Side-chain changes in a minibinder against a barstar domain-containing protein

The target is a barstar (barnase inhibitor) domain-containing protein from Micromonosporaceae.

Target sequence: MLRSLSANRRLPGPPYVIGSESVDYVVSFARGIQARVVRLEVPPEPDRRGVLRLLGQALGFAEGFGTNWDAWYDCLGDVIETATGGTVVILERSERLLDSPPALFAQLVYHLQTSQDLVAGSARDRLLIEFAFAGLWGDAQTVPIGHGSPRR

Starting binder sequence: MSKKEIKEKASEVIAAMKVIFAFIGDEEKRRELMKFLDDFKDNADYDSFDDFLDDLEDRAKDKVDDPKKFKKILKIFDDFRQ

The two are predicted to dock like this:
């Protein structure tokens, strides 16, 4: 049985949003539920094509995939048909998405959440792909480090 | 802009606001704001996207106490108006 990040009561979401100091905690939890963890860093001055290329690499999309949302969903369809298991993709430095352009942040949150729901609806217990936005947000932590250990 | 396009852009805006609200430490306040966003989206039937944003701004002003969070929300709205 594939388990979700939602089994961790300390992680309010989706969307899963964590402070950078909590990344190690989330990695440990994801490994404990048998998920493959992929960490990527949002570059400075991010753009759609650059971020989609990183995400495509994380999910094993073909190297020449077009870096637009239509191509993303086409490639995701292929992954849904062929892949198994749990994957958690952690987008580090996600606060960079808020600086320029803010619409990219909205698009990523919306489309990655849509993708997570599509995988869950299409593959049920065979495939699960979840995304977490990690960053230097400047606000209070949503997950205490080390003490709310996810025991199920 | 078609009603379908308005709904799609509205969903993007709501998704971004949910990320901004995810950092509210008070669990009850956070749940209240998430419910506000879901209710607002479910009842949204606007003839223009600017009308959607204007109404959302007015209602969010009453709900969002933190000026820093509200400023981030307004920057998102400005980008979508472009």
């Amino acid at each position: 049985m594939l388990r979700s990040l939602s089994a961790n009561r300390r992680l309010p979401g989706p969307p899963y949003v964590i402070g950078s100091e909590s990344v190690d905690y989330v990695v440990s939890f994801a490994r404990g539920i048998q998920a493959r963890v992929v960490r990527l860093e949002v570059p400075p001055e991010p753009d759609r094509r650059g971020v989609l290329r990183l995400l495509g690499q994380a999910l094993g999309f073909a190297e020449g995939f077009g870096t637009n949302w239509d191509a993303w969903y086409d490639c995701l369809g292929d992954v849904i048909e062929t892949a198994t298991g749990g994957t958690v993709v952690i987008l580090e430095r996600s606060e960079r998405l808020l600086d320029s352009p803010p619409a990219l942040f909205a698009q990523l949150v919306y489309h990655l959440q849509t993708s997570q729901d599509l995988v869950a609806g299409s593959a049920r217990d065979r495939l699960l792909i979840e995304f977490a936005f990690a960053g230097l947000w400047g606000d209070a932590q949503t997950v205490p480090i080390g003490h709310g250990s996810p025991r199920r | 802009m078609s009603k379908k396009e308005i709904k799609e852009k509205a969903s993007e805006v709501i998704a971004a606001m949910k990320v901004i609200f995810a950092f509210i430490g008070d669990e009850e306040k956070r749940r209240e704001l998430m419910k506000f966003l879901d209710d607002f989206k479910d009842n949204a039937d606007y003839d223009s996207f600017d009308d959607f944003l204007d109404d959302l701004e007015d209602r969010a002003k009453d709900k969002v106490d933190d000026p820093k969070k509200f400023k981030k929300i307004l920057k998102i709205f400005d980008d979508f108006r472009q």

All structures and binding outcomes described here come from computational prediction, and none from laboratory measurement.

The first candidate, p.Asp79Asn in helix 4 of the binder, comes out behind the starting design in the prediction. Asp79 rests against the target's Pro102, whereas the asparagine variant cannot be placed reliably on the target. The two side chains are nearly the same size, so the loss of negative charge may be what matters. The starting sequence remains the working design.

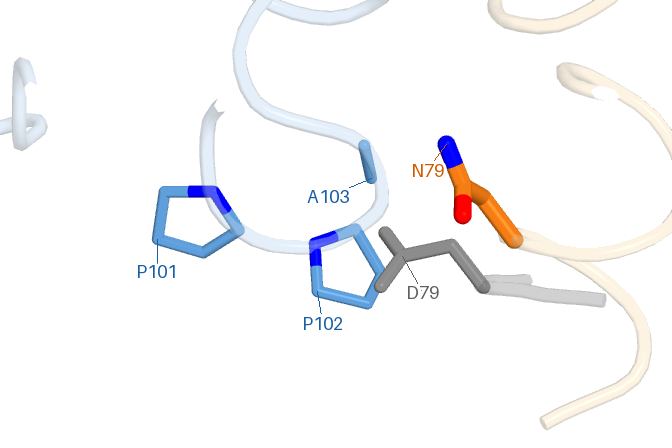
Close-up of p.Asp79Asn near target Pro101, Pro102 and Ala103, with the old side chain in gray, the new one in orange and the target's residues in blue. Only one of the repeated predictions is pictured each time, with dashes for its possible hydrogen bonds; the text counts only contacts that most of the models share.

With p.Ala15Glu in helix 1, the modelled interaction gets weaker. The alanine methyl group lies against Val109 and Tyr110 on a target helix, and the glutamate variant has no well-defined binding position. A longer, charged side chain is probably hard to accommodate on this largely nonpolar patch, and Ala15 stays.

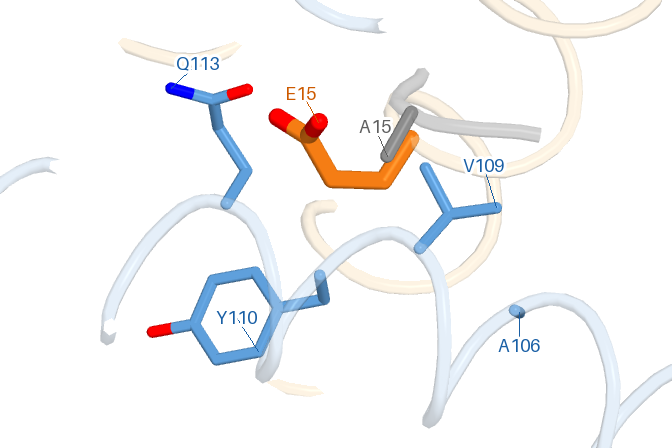
The p.Ala15Glu change beside target Ala106, Val109, Tyr110 and Gln113.

The change p.Ala22Phe, further along helix 1, ranks lower. Ala22 touches Val17 on a target strand, but with phenylalanine the prediction settles on no dependable complex. The ring may need more room than the methyl group leaves, and the change is dropped.

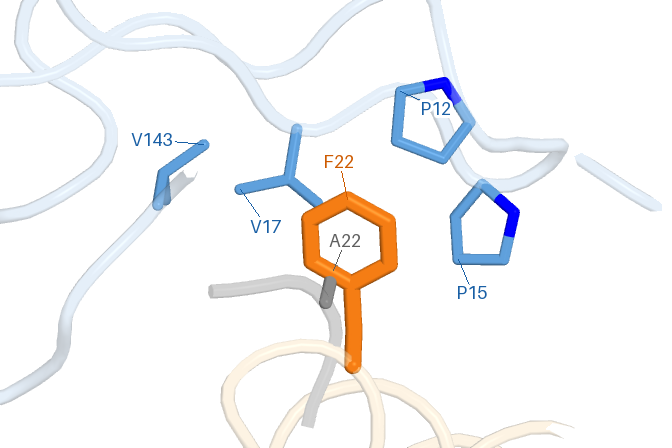
The p.Ala22Phe change among target Pro12, Pro15, Val17 and Val143.

Reversing a charge in helix 1 with p.Lys18Glu puts the candidate behind. Lys18 leans on Pro15 in a target loop, and the glutamate variant's placement is uncertain. Lysine's long hydrocarbon stem may suit the proline ring better, although the effects of length and charge cannot be separated. Lys18 is retained.

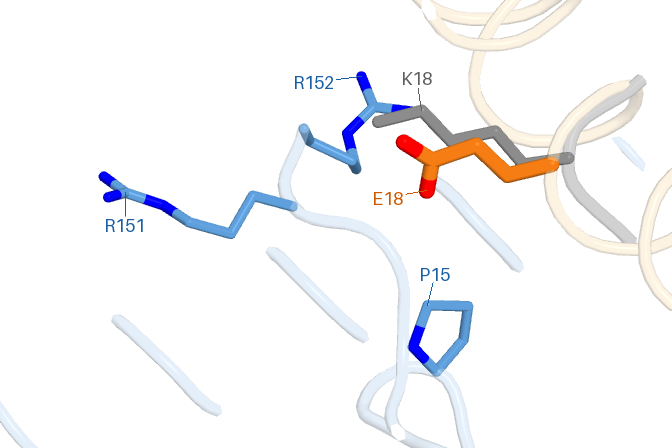
The p.Lys18Glu change with target Pro15, Arg151 and Arg152.

For p.Phe23Leu, also in helix 1, the modelled interaction gets much stronger. Leucine meets the same target residues as phenylalanine, Val17 and Trp137, while the binder shifts its position. One interpretation is that the smaller, more flexible side chain keeps the hydrophobic contact and lets the helix seat better. This candidate becomes the working design.

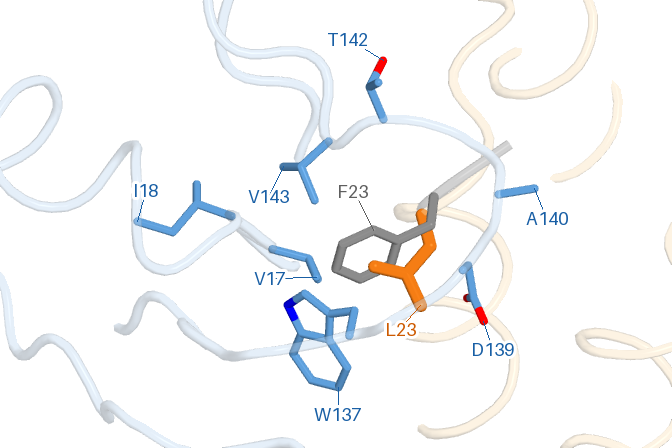
The p.Phe23Leu change near target Val17, Ile18, Trp137 and Val143.

Lengthening the acidic side chain in helix 4 with p.Asp79Glu leaves the ranking essentially unchanged. In the working design, Asp79 now only grazes the target's Ser100, Pro101 and Ala103; glutamate lies against Pro102. The position appears to tolerate extra length when the charge is preserved, but the new contact brings no advantage and the change is not adopted.

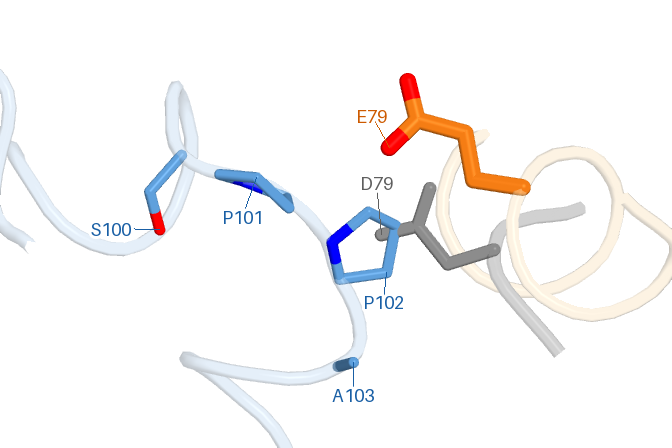
The p.Asp79Glu change alongside target Ser100, Pro101, Pro102 and Ala103.

An aromatic residue at the same position, p.Asp79Phe, ranks lower. The ring trades aspartate's light contacts for packing against the target's Pro102, but the binder moves and its Phe80 loses contact with target Ala103. Together with the asparagine and glutamate results, this suggests that an acidic group is more useful here than added nonpolar surface. Asp79 stays.

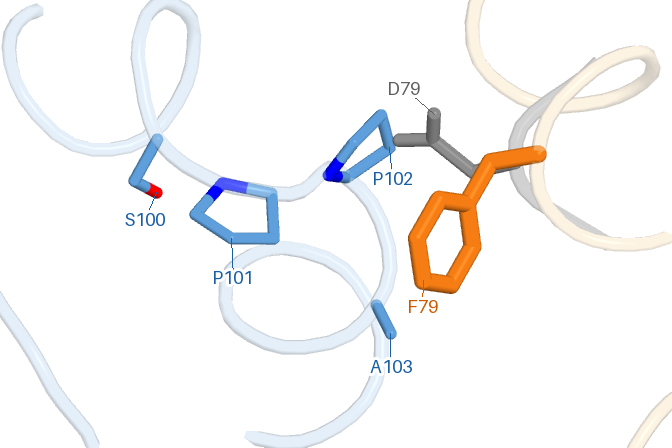
The p.Asp79Phe change alongside target Ser100, Pro101, Pro102 and Ala103.

The candidate carrying p.Ala16Val in helix 1 comes out behind in the prediction. Both alanine and valine sit against the target's Phe105 and Ala106, but with valine the binder is displaced. The branched side chain probably takes up too much space where the two helices approach closely, and it is not kept.

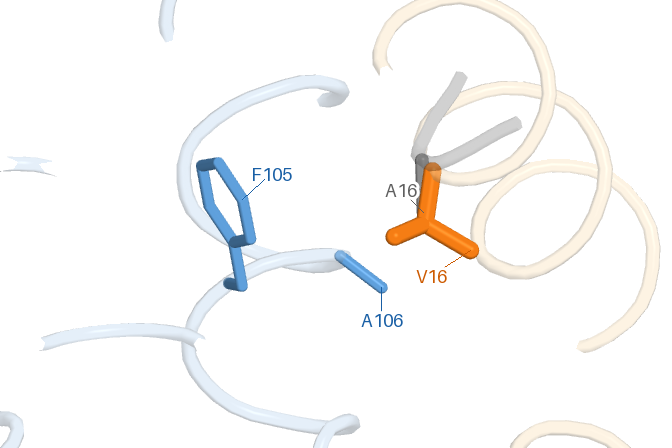
The p.Ala16Val change facing target Phe105 and Ala106.

With p.Ala15Leu, the modelled interaction gets much weaker. Where alanine fits against the target's Val109 and Tyr110, leucine leaves the complex without a reliable arrangement. Because leucine is uncharged, the earlier glutamate result is unlikely to reflect charge alone, and size or shape probably matters too. The working design keeps alanine.

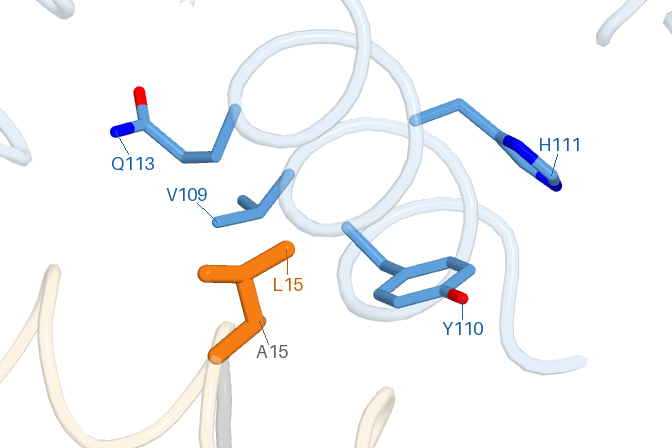
The p.Ala15Leu variant laid onto the earlier design's pose, near target Val109, Tyr110, His111 and Gln113.

One helical turn earlier, p.Ser11Ile ranks far lower. Ser11 touches the target's Tyr110, and the isoleucine variant cannot be positioned with any certainty. A hydrophobic residue might seem a natural partner for the aromatic ring, but this bulky, branched one may crowd it. Serine is retained.

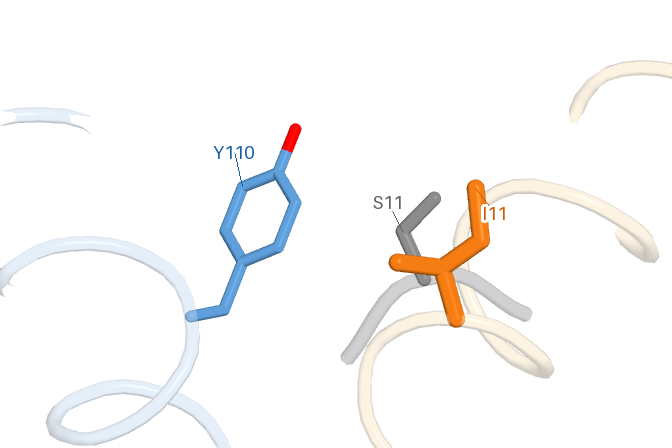
The p.Ser11Ile change next to target Tyr110.

At the adjacent position in helix 1, p.Glu12Thr comes out behind. Glu12 lies across the target's Ala106, Gln107 and Tyr110, while the shorter threonine keeps Ala106 and Gln107 but loses the tyrosine. The binder shifts, bringing its Ile76 against target Pro102 and letting its Asp79 hydrogen-bond to the backbone of target Ala103. These gains apparently do not make up for the lost reach, and the change is discarded.

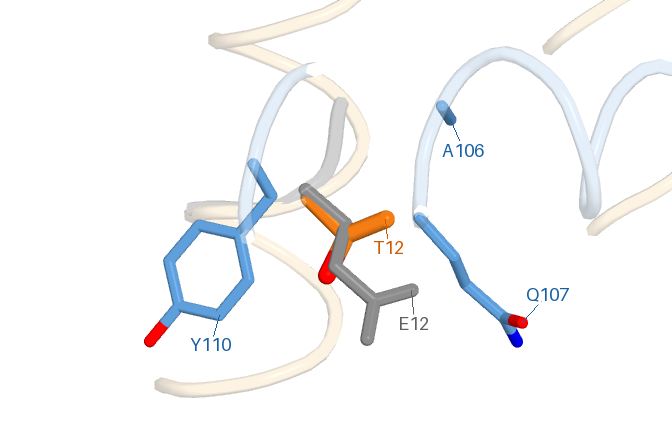
The p.Glu12Thr change with target Ala106, Gln107 and Tyr110.

The change p.Glu12Ile comes out ahead in the prediction. Isoleucine preserves the contacts with the target's Ala106, Gln107 and Tyr110, and as the binder shifts, Asp79 again gains a hydrogen bond to the Ala103 backbone. Since the threonine variant also has that bond, it cannot explain the result alone. The likelier advantage is a nonpolar side chain large enough to reach Tyr110. Ile12 joins Leu23 in the working design.

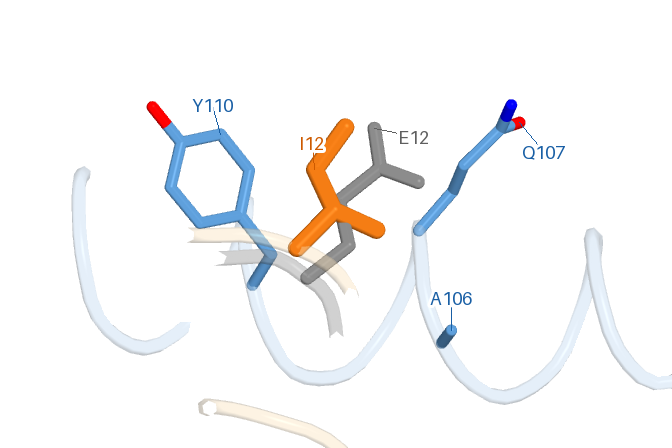
The p.Glu12Ile change with target Ala106, Gln107 and Tyr110.

The next candidate combines p.Ala16Gly in helix 1 with p.Lys75Glu in helix 4, and the modelled interaction gets stronger. Glycine gives up alanine's packing against the target's Phe105 and Ala106, keeping only a faint contact with Ala106. Residue 75 just brushes target Pro102 as either lysine or glutamate. Elsewhere, the binder's Asp79 comes to rest against Ala103, and its Ile76 loses contact with Phe105. Less bulk at position 16 would be consistent with the valine result, but the charge reversal could also contribute, and neither change is tested alone. Both are carried forward.

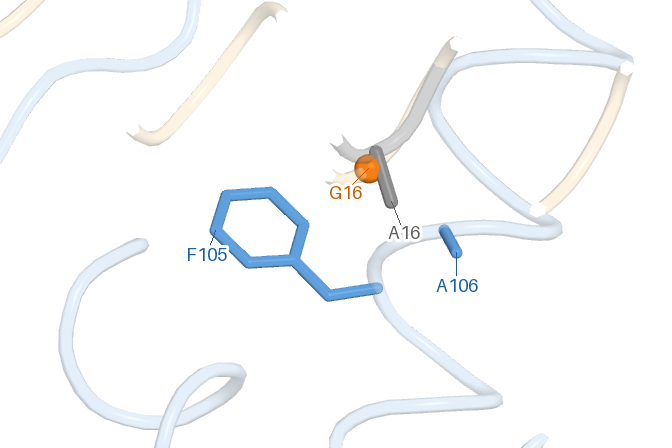
The p.Ala16Gly change facing target Phe105 and Ala106.

Exchanging isomers in helix 1 with p.Ile20Leu gives a lower ranking. Either side chain makes only marginal contact with the target's Leu98, so the contacts do not explain the difference. The working design keeps Ile20.

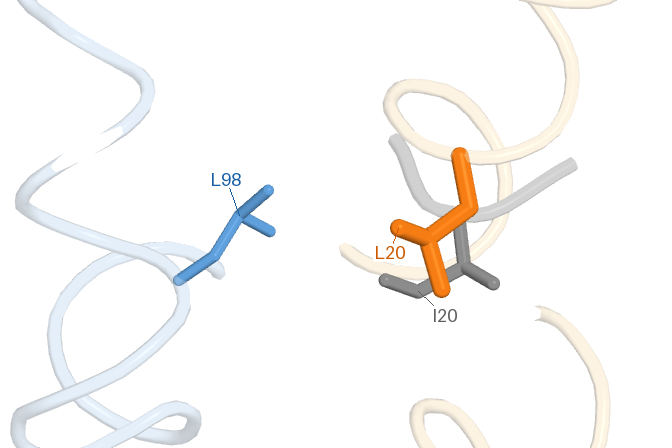
The p.Ile20Leu change near target Leu98.

With p.Ile76Val in helix 4, the candidate falls far behind in the prediction. Valine, one carbon smaller, still meets the target's Pro102, but the binder moves and its Phe77 comes against target Ala103 and Ala106. The binder's Lys72 loses both its packing against target Leu98 and its hydrogen bond to that residue's backbone, and the Asp79 bond to the Ala103 backbone also disappears. Isoleucine thus seems to hold helix 4 where its neighbors can make these bonds, and it is retained.

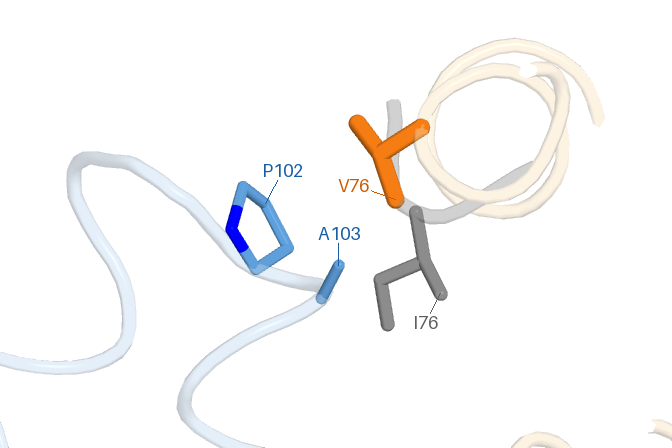
The p.Ile76Val change beside target Pro102 and Ala103.

The candidate with p.Ala15Phe ranks lower than the working design. Phenylalanine keeps alanine's contacts with the target's Val109 and Tyr110 and extends to Gln113, while the binder's Glu8 gains contact with Tyr110. A large residue can therefore be accommodated here, at least in this working design, yet the added contacts bring no predicted benefit. Alanine outranks each larger replacement tried, which suggests that a compact side chain fits best, and it stays.

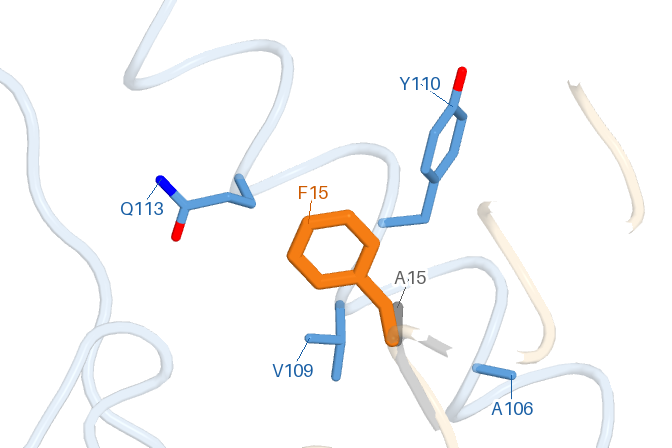
The p.Ala15Phe change beside target Ala106, Val109, Tyr110 and Gln113.

When two loop changes, p.Gly25Pro and p.Asp66Gly, are made together, the modelled interaction gets much weaker. Gly25 skims the target's Gln141, Thr142 and Val143, whereas proline skims only Gln141. Residue 66 has no consistent contact with the target in either form. The binder's Lys72 also loses its hydrogen bond and packing with target Leu98. Proline restricts a backbone and glycine loosens it, so either could alter how the helices are presented, and the loss cannot be assigned to one. Neither is kept.

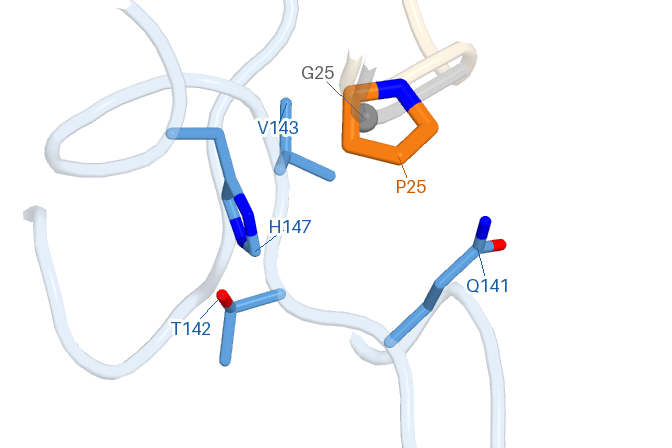
The p.Gly25Pro change near target Gln141, Thr142, Val143 and His147.

Removing an aromatic ring from a binder loop with p.Tyr46Ala leaves the prediction about level. Neither tyrosine nor alanine touches the target consistently, which fits the neutral outcome. The binder's Glu8 gains contact with target Tyr110 without evident benefit, and the working design is unchanged.

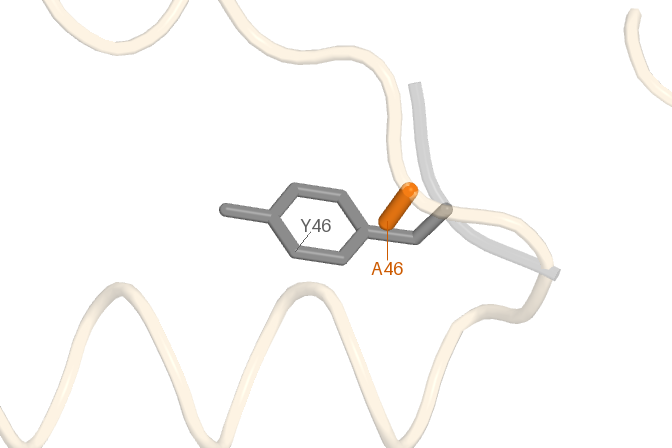
The p.Tyr46Ala change, with no target residue close enough to be drawn.

The best design overall carries p.Glu12Ile, p.Ala16Gly, p.Phe23Leu and p.Lys75Glu. It ranks far higher than the starting design, and its interface is predicted with confidence.

Final binder sequence: MSKKEIKEKASIVIAGMKVIFALIGDEEKRRELMKFLDDFKDNADYDSFDDFLDDLEDRAKDKVDDPKKFKKILEIFDDFRQ

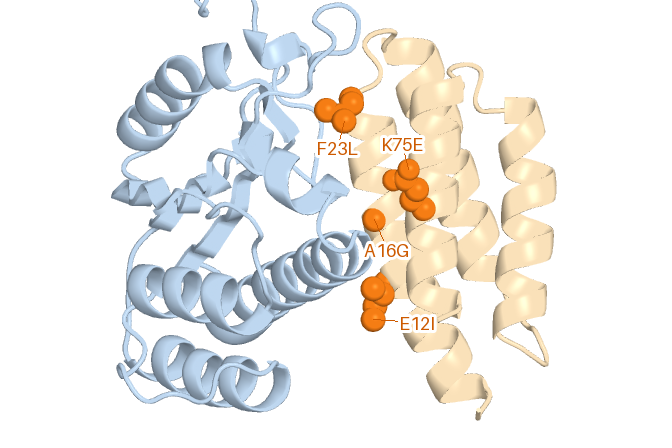
The whole final complex, with the target in pale blue, the binder in pale orange and the side chains that differ from the start as orange spheres.

The predictions favor a binder whose helix 1 presents closely fitted, mostly nonpolar side chains. Around the target's Ala106, Gln107, Val109 and Tyr110, they favor a small Ser11, a compact Ala15 and a hydrophobic Ile12 that reaches the tyrosine. Position 16 appears to need little bulk, although glycine is supported only in combination with Glu75. Further along, Lys18 lies against target Pro15, Val19 against Val17, Phe105 and Val109, and the small Ala22 against Val17. At position 23, facing target Val17 and Trp137, leucine is strongly preferred to phenylalanine.

On helix 4, the predictions favor full-length Ile76 against target Pro102 and an acidic residue at position 79, where aspartate hydrogen-bonds to the Ala103 backbone. In the final model, Lys72 bonds to the backbone of target Leu98 and forms a salt bridge with Asp99, while Phe80 covers target Ala103 and Ala106; neither binder position is varied directly.

The changes to avoid, according to the predictions, are added bulk at positions 11, 15, 16 and 22, threonine at 12, glutamate at 18, leucine at 20, a shorter side chain at 76, loss of the charge at 79, and the combination of Pro25 with Gly66. Across these candidates, side chains that fit the available space and preserve the hydrogen bonds from helix 4 appear to serve the modelled interaction better than those that simply add contact.